Interface edits in a minibinder against a TetR-type protein

The binder covered a mostly helical surface of an HTH tetR-type domain-containing protein from Actinomycetaceae, where aromatic and aliphatic side chains lay among scattered charges. All structures, and all verdicts on stronger, weaker or unchanged binding, came from computation rather than measurement.

Target sequence: MRDIIRRIAEEEFIANGYDGITTRHIAARANCDPAMVNYYFDSKQRFRSYVHSSIIPDITDFIHQHVCGTDAPPLSPATRTAIAREIECVMSTLYGVATMRYIVQLEPLASMSEQALIDEFAPIAQRRLDTVVELVRSPRSR

Starting 65-residue binder: MSEDEEEKEAEEFIEKLPESQRPVYRKALEELKKKGIPPTIESVMAYASYLFIKLALKYKKNLAS

A model of the two together, with the target as the first chain:
Amino acid sequence: MRDIIRRIAEEEFIANGYDGITTRHIAARANCDPAMVNYYFDSKQRFRSYVHSSIIPDITDFIHQHVCGTDAPPLSPATRTAIAREIECVMSTLYGVATMRYIVQLEPLASMSEQALIDEFAPIAQRRLDTVVELVRSPRSR
Amino acid sequence: MSEDEEEKEAEEFIEKLPESQRPVYRKALEELKKKGIPPTIESVMAYASYLFIKLALKYKKNLAS
């Protein structure tokens, strides 16, 4: 049963992405209770799948359409991989700041004003997003 | 720890945040729930980073050269 559920989930994620798939849909194909599907997947796996199937494409497509127009040709896999790397770097930076500020409570970071945080970290994030703009304008051929 | 206990911890984490930050992290928690992804402190913070990116992109106004 576990291997059947895993195989079906992999096929559905490849074909449809995370937004097109639910535990109910996977369970229907596997002919089992949706609770069996939840038993074999943990929240970390579901979130990682959602990052790649929805979050990164949402940001990528927003930038691609606003820079190049809705009729632009599809981005190559190499370009999408390079863009995903940039987006993941921004997410890691923002996650790290929040972790150090709110969970570790590292001083002086934890006591910085919101404006001071923006002044320090927004340029870092913006440079990465500008690299994404450059990538959609000059995409990789492969 | 159960998914219900992890969600409760994420809710408690959000309530300890500065008032100005709570709306974004609450939205992250609620959107994860709508997508069928059990919220944890880690997933809520990661999803919030995505929400901040979206806000930054809207605030930039024109991305065209």
């Amino acid at each position: 049963m576990r291997d059947i559920i895993r195989r079906i989930a992999e096929e559905e994620f490849i074909a449809n992405g995370y937004d097109g798939i639910t535990t109910r849909h996977i369970a229907a194909r596997a002919n089992c209770d949706p609770a069996m599907v939840n038993y074999y997947f943990d929240s970390k796996q579901r979130f990682r799948s959602y990052v790649h199937s929805s979050i990164i494409p949402d940001i990528t497509d927003f930038i691609h359409q606003h820079v190049c127009g809705t009729d632009a040709p599809p981005l190559s896999p190499a370009t999408r991989t390079a863009i995903a790397r940039e987006i993941e770097c921004v997410m890691s930076t923002l996650y790290g700041v929040a972790t150090m500020r709110y969970i570790v409570q590292l001083e002086p970071l934890a006591s910085m004003s919101e404006q001071a945080l923006i002044d320090e970290f927004a340029p870092i994030a913006q440079r990465r997003l500008d690299t994404v703009v450059e990538l959609v304008r000059s995409p990789r051929s492969r | 720890m159960s998914e219900d206990e992890e969600e409760k911890e994420a809710e408690e984490f959000i309530e300890k945040l500065p008032e100005s930050q709570r709306p974004v992290y609450r939205k992250a928690l609620e959107e994860l729930k709508k997508k069928g992804i059990p919220p944890t402190i880690e997933s809520v913070m990661a999803y919030a980073s995505y929400l901040f990116i979206k806000l930054a992109l809207k605030y930039k106004k024109n991305l065209a050269s």

The binder's third helix supplied much of the interface. Throughout, edited residues belong to the binder, and the partners they touched belong to the target.

The first design had valine in place of Ile41 and aspartate in place of both Glu42 and Ser43. The old residues had grazed target Ile103, grazed Tyr95 and rested on Phe47, respectively. The edits were predicted to destabilize the complex. Both aspartates paired with target Lys44, but lost polar links to target Arg46 and Asp58 may have outweighed this.

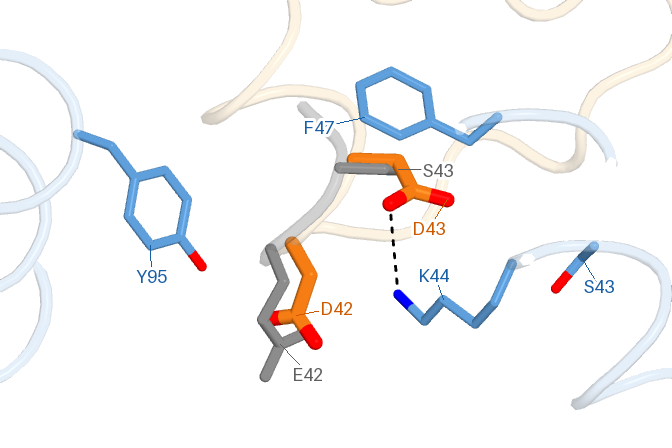
Aspartate in place of Ser43 and Glu42, with old side chains gray, new ones orange and target residues, including Lys44 and Phe47, blue. Each close-up shows one of several predicted models, with close polar atoms joined by dashes; only those that persist from model to model count as bonds in the text.

Next came serine in place of Gly36, whose backbone hydrogen-bonded to target Arg46, leucine in place of Glu42, near Tyr95, and threonine in place of Ile53, against Ile59 and Val90. Strong destabilization was predicted. Leucine reached target Lys44 and Tyr95, but the backbone bond disappeared, and threonine's hydroxyl probably suited its nonpolar neighbors poorly.

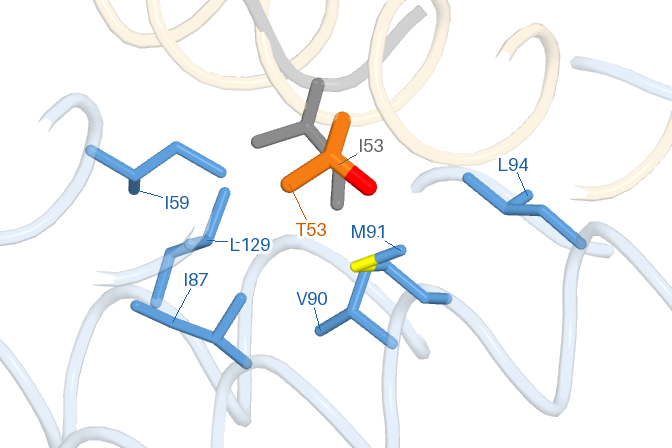
Threonine in place of Ile53, near target Ile59 and Val90.

Leucine in place of Ser20, which bonded to target Glu114, accompanied phenylalanine in place of Tyr47, against Phe47, Tyr50 and Ile55, and asparagine in place of Leu57, against Phe62 and Ile63. This was predicted to destabilize the complex severely. No reliable pose emerged, so contacts could not explain why.

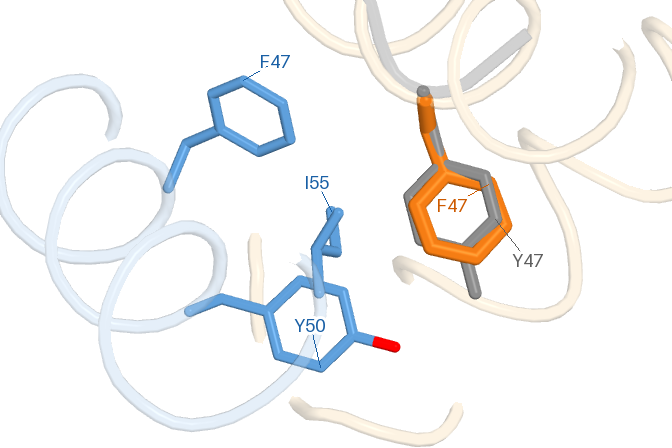
Phenylalanine in place of Tyr47, near target Phe47, Tyr50 and Ile55.

Another design put leucine in place of Pro38, against target Ser43 and Arg46, phenylalanine in place of Tyr50, which touched Ile55 and Ile59 and hydrogen-bonded to Asp58, and serine in place of the barely engaged Ala64. The predicted effect was destabilizing. Phenylalanine found nonpolar partners, including target Val51 and Met91, perhaps too little to offset contacts lost elsewhere with Phe47 and Leu94.

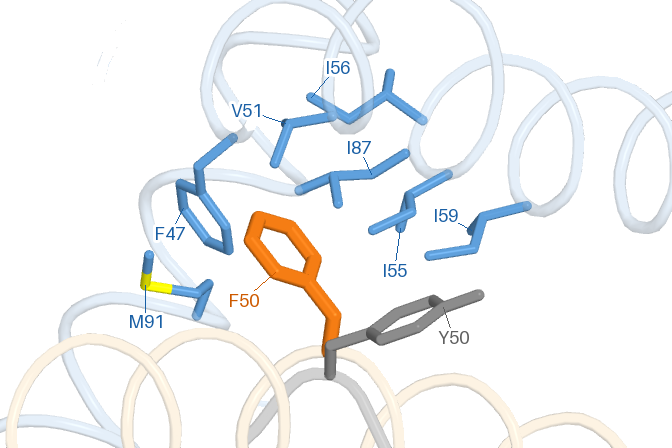
Phenylalanine in place of binder Tyr50, near target Val51, Ile55 and Met91.

Leucine was then tried in place of both Tyr47 and Tyr50, which shared target Ile55, with phenylalanine in place of Lys61, which had no steady partner. These edits were predicted to stabilize the complex, and this became the best design so far. Leu47 touched target Tyr50 and Ile55, Leu50 met Val51, Ile55 and Met91, and Phe61 reached Phe62, His66 and Val67. Broader nonpolar coverage plausibly helped, although no single edit could be credited.

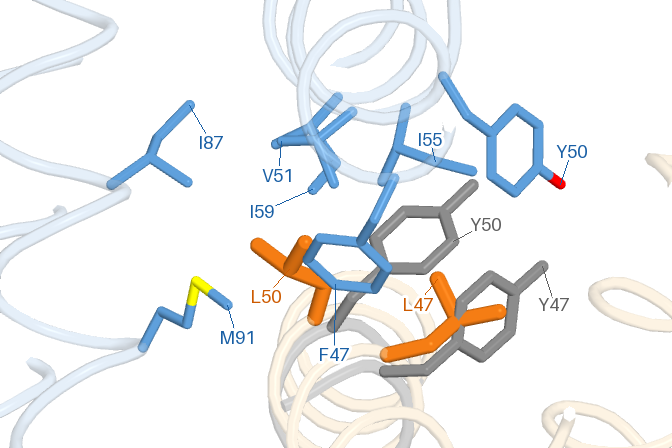
Leucine in place of binder Tyr50 and Tyr47, near target Ile55 and Met91.

On that background came glutamine in place of Glu42, now paired with target Lys44, tyrosine in place of Met45, among Tyr95, Ala98, Thr99 and Ile103, and tyrosine in place of Leu47, against Tyr50 and Ile55. The prediction was marked destabilization. Tyr47 regained target Phe47, but the salt bridge vanished and Tyr45 missed Ala98 and Thr99, suggesting that a rigid ring fitted less well than methionine.

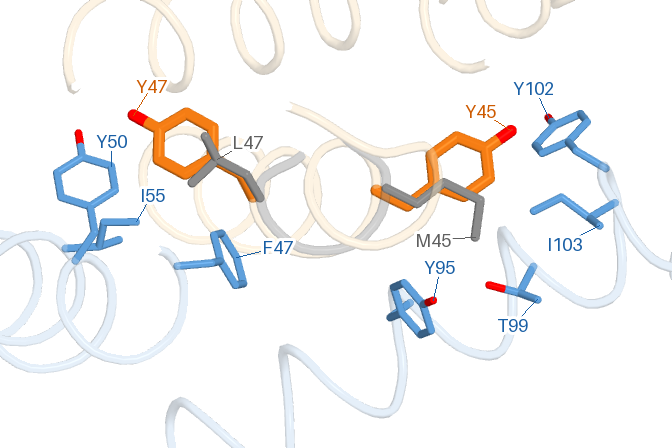
Tyrosine in place of Met45 and Leu47, near target Tyr95, Ile103 and Phe47.

The next design had leucine in place of Lys35, against target Tyr50, methionine in place of Leu50, against Val51, Ile55 and Met91, and glutamate in place of Ile53, against Val90, Met91 and Leu94. It was predicted to destabilize the complex greatly. The first two positions kept their partners, whereas Glu53 held none steadily, probably because burying a charge there was costly.

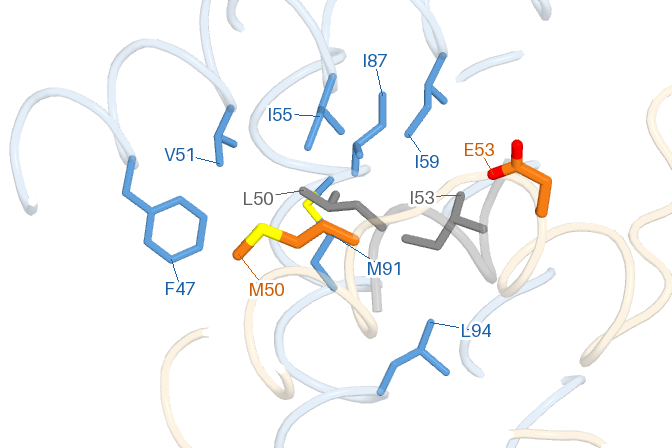
Methionine in place of Leu50 and glutamate in place of Ile53, near target Met91 and Leu94.

Glutamine in place of Lys35, against target Tyr50, and leucine in place of Ile37, against Arg46, Phe47 and Tyr50, joined tyrosine in place of Met45, beside Ala98 and Thr99. A large predicted destabilization followed. Leu37 lost target Phe47 and Tyr45 again missed Thr99, so poorer shape matching at either site may have contributed.

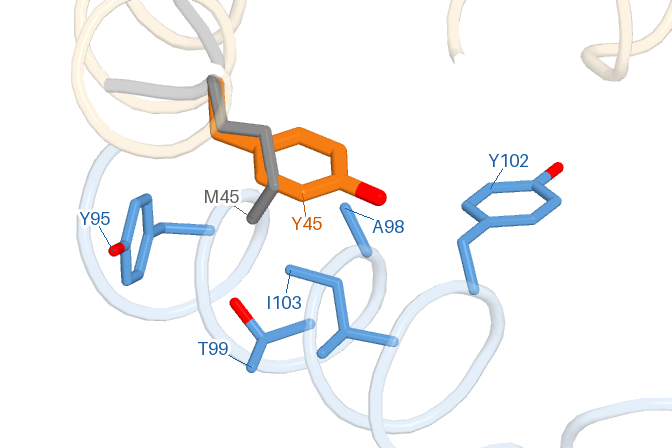
Tyrosine in place of Met45, near target Tyr95, Ala98 and Thr99.

Leucine in place of Gly36, bonded to target Arg46, came with tyrosine in place of Leu47, against Tyr50 and Ile55, and valine in place of Ile53, against Val90, Met91 and Leu94. The modelled complex was strongly destabilized. The backbone bond survived and Tyr47 hydrogen-bonded to target Tyr50, but valine reached only Val90 and may have been too short.

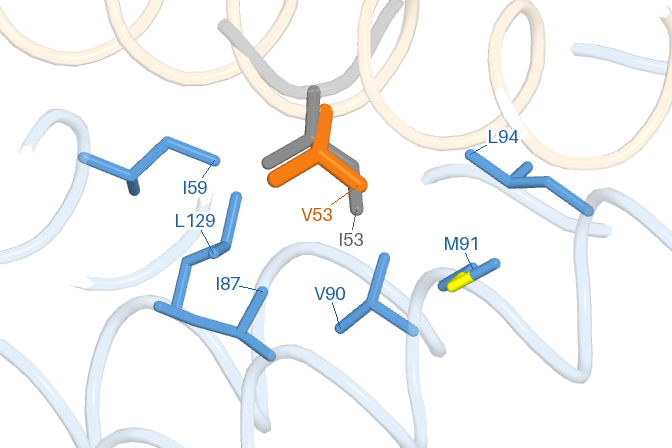
Valine in place of Ile53, near target Val90, Met91 and Leu94.

A further design used threonine in place of Ser20, bonded to target Glu114, tyrosine in place of Ala46, against Phe47 and Tyr95, and valine in place of Leu47, against Tyr50 and Ile55. Substantial destabilization was predicted. Threonine kept the bond and Tyr46 added target Met91, while Val47 lost Tyr50. The ring's bulk or valine's weak helix preference might have been responsible.

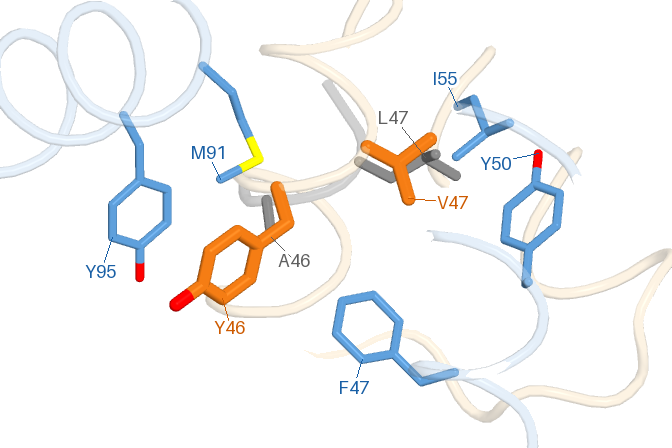
Tyrosine in place of Ala46 and valine in place of Leu47, near target Phe47, Ile55 and Tyr95.

Lysine in place of Glu31, hydrogen-bonded to target Tyr50, was combined with glutamine in place of Ala46, against Phe47 and Tyr95, and isoleucine in place of Lys58, against Phe62. The set was predicted to stabilize the complex and was carried forward. Lys31 only grazed target Tyr50, Gln46 added Met91, and Ile58 kept Phe62. Fuller packing along the third helix was a possible reason.

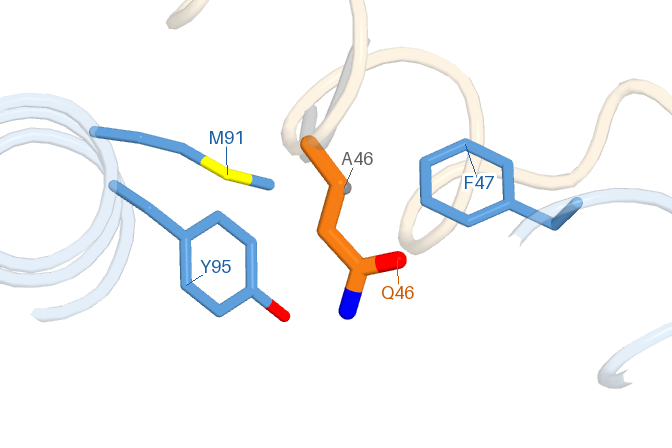
Glutamine in place of Ala46, near target Phe47, Met91 and Tyr95.

The best design so far then received aspartate in place of Glu6, paired with target Arg2, phenylalanine in place of Gln46, against Phe47, Met91 and Tyr95, and glutamine in place of Ile58, against Phe62. Together they were predicted to destabilize the complex. All kept their partners, but binder Leu47 and Ser49 lost contacts, perhaps displaced by the ring.

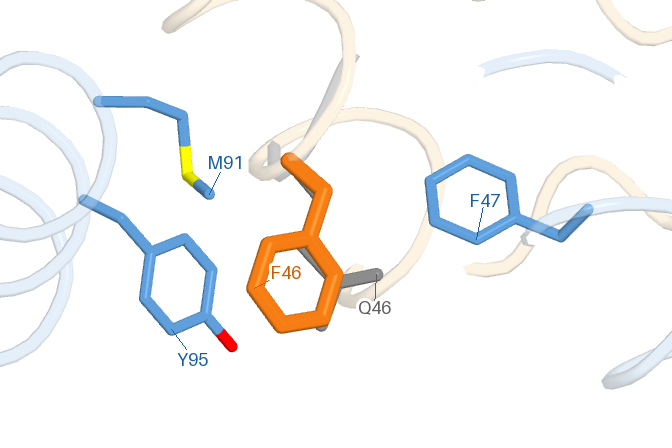
Phenylalanine in place of Gln46, near target Phe47, Met91 and Tyr95.

Proline in place of Lys35, aspartate in place of Thr40 and glutamine in place of Glu42 altered residues touching target Tyr50, Arg2 and Lys44, respectively. Severe destabilization was predicted, with no dependable pose. Proline may have disrupted the second helix, and neutral glutamine could not form a salt bridge.

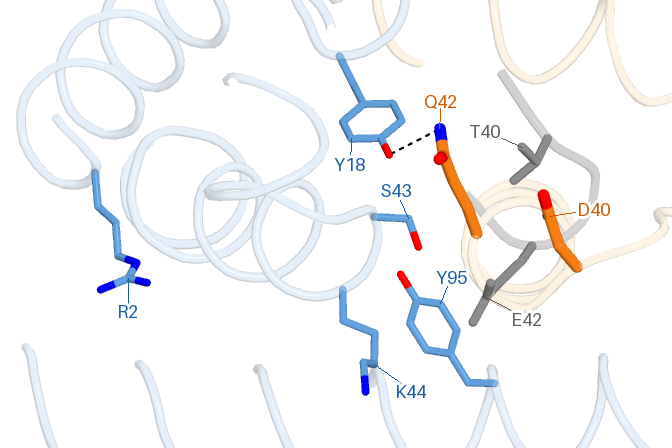
Glutamine in place of Glu42 and aspartate in place of Thr40, with target Lys44 and Arg2.

Next were tyrosine in place of Glu42, paired with target Lys44, and leucine in place of both Met45, among Tyr95, Ala98, Thr99 and Ile103, and Ser49, hydrogen-bonded to the Tyr95 backbone. These were predicted to destabilize the complex sharply. Tyr42 moved to target Ile103, Leu45 kept only Tyr95 and Ala98, and Leu49 met Leu94 and Tyr95. The new packing probably failed to repay the lost polar bonds.

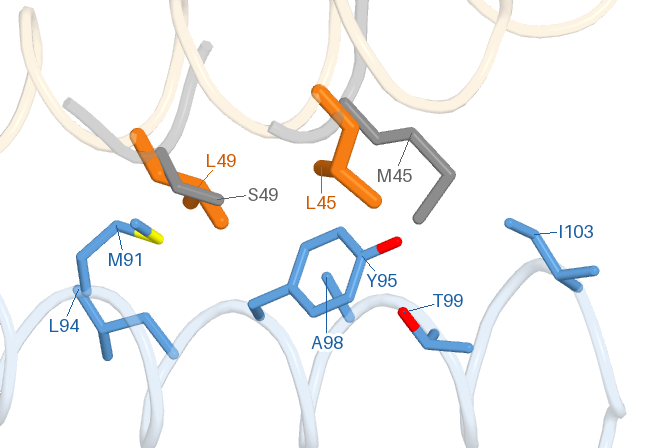
Leucine in place of Met45 and Ser49, near target Leu94, Tyr95 and Ala98.

Aspartate in place of Glu3, bonded to target Tyr39, accompanied methionine in place of both Leu17, against Tyr102, and Gln46, against Phe47, Met91 and Tyr95. Predicted stability was essentially unchanged, and the edits were not kept. Those partners remained and Asp3 paired with target Arg2, possibly balancing losses such as the bond to Glu114.

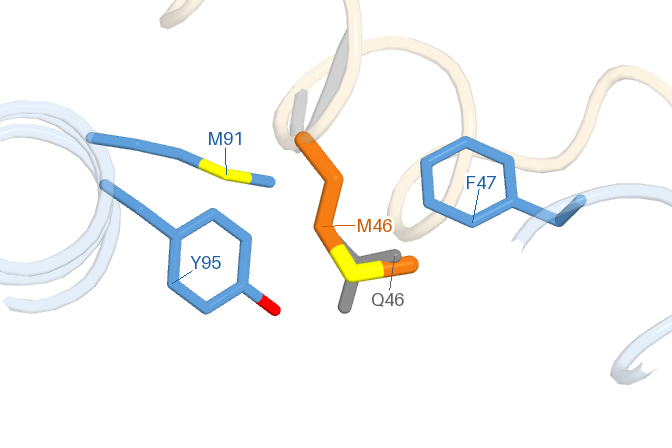
Methionine in place of Gln46, near target Phe47, Met91 and Tyr95.

Phenylalanine went in place of both Glu3, bonded to target Tyr39, and Ile37, against Arg46, Phe47 and Tyr50, with alanine in place of Leu57, against Phe62, Ile63 and Leu129. The computed result was destabilization. The rings kept their neighbors, but the Tyr39 hydrogen bond and the Leu129 contact were lost, and either might have mattered.

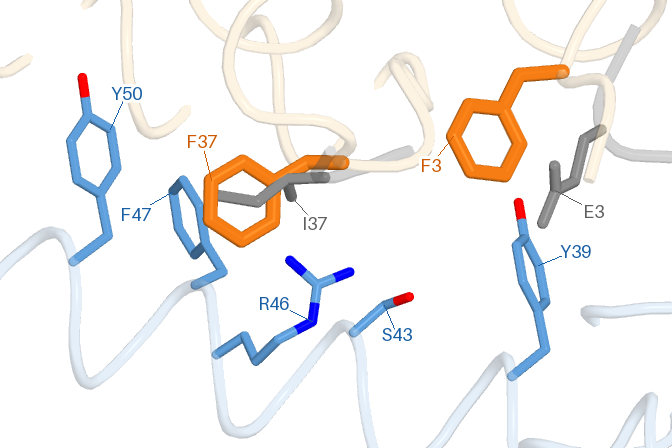
Phenylalanine in place of Ile37 and Glu3, near target Arg46, Phe47 and Tyr39.

Arginine in place of Lys31 and leucine in place of Ile41, which had brushed target Tyr50 and Ile103 respectively, joined alanine in place of Ile53, against Val90 and Met91. This design was predicted to destabilize the complex. Leu41 settled against target Ile103, but Ala53 lost Met91, and binder Leu57 and Phe61 left target Phe62, suggesting a less well seated helix.

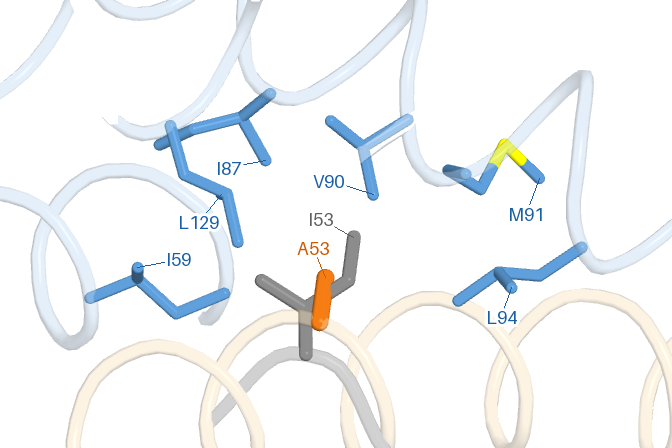
Alanine in place of Ile53, near target Val90 and Met91.

Isoleucine in place of Thr40, against target Arg2, and aspartate in place of Glu42, paired with Lys44, came with valine in place of Phe61, against Phe62, Ile63 and His66. Modelling indicated heavy destabilization. Without a trustworthy pose, the shorter reach at positions 42 and 61 remained a tentative explanation.

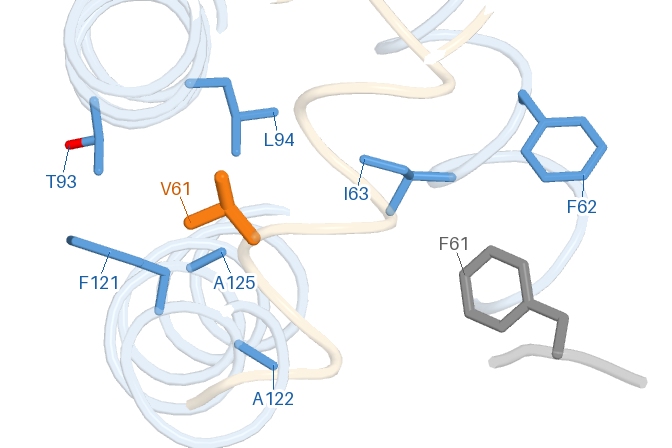
Valine in place of Phe61, overlaid on the earlier design's pose, with target Phe62 and Ile63.

Tyrosine in place of Phe13, against target Tyr102 and Ile103, was combined with isoleucine in place of Glu42, paired with Lys44, and lysine in place of Leu47, against Tyr50 and Ile55. The edits were predicted to destabilize the complex greatly. The pose was uncertain, but removing a salt bridge and adding charge at a nonpolar contact were plausible causes.

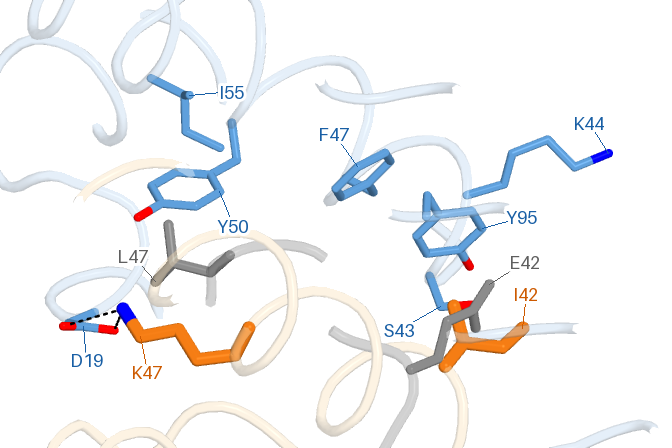
Lysine in place of Leu47 and isoleucine in place of Glu42, with target Tyr50, Ile55 and Lys44.

The best design overall differed from the start by carrying Lys31, Gln46, Leu47, Leu50, Ile58 and Phe61: MSEDEEEKEAEEFIEKLPESQRPVYRKALEKLKKKGIPPTIESVMQLASLLFIKLALIYKFNLAS

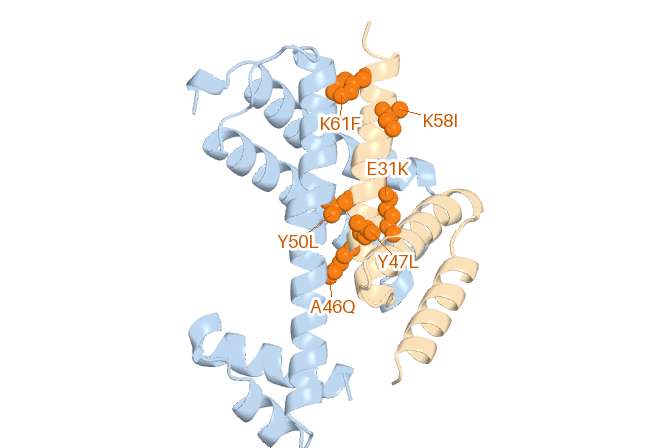
The final complex, with the target pale blue, the binder pale orange and the changed side chains as orange spheres.

The predictions favored a largely nonpolar face on the binder's third helix: flexible methionine at 45 beside target Ala98 and Thr99, leucines at 47 and 50 around Ile55, isoleucine at 53 on Val90 and Met91, and leucine, isoleucine and phenylalanine at 57, 58 and 61 around Phe62. Position 46 appeared to suit an unbranched glutamine or methionine. The favored design also kept polar links from binder Gly36, Glu42 and Ser49 to target Arg46, Lys44 and Tyr95. Although edits were never tested singly, the predictions disfavored designs with rings at 45 or 46, smaller or polar residues at 53, or any of the tried replacements for Glu42.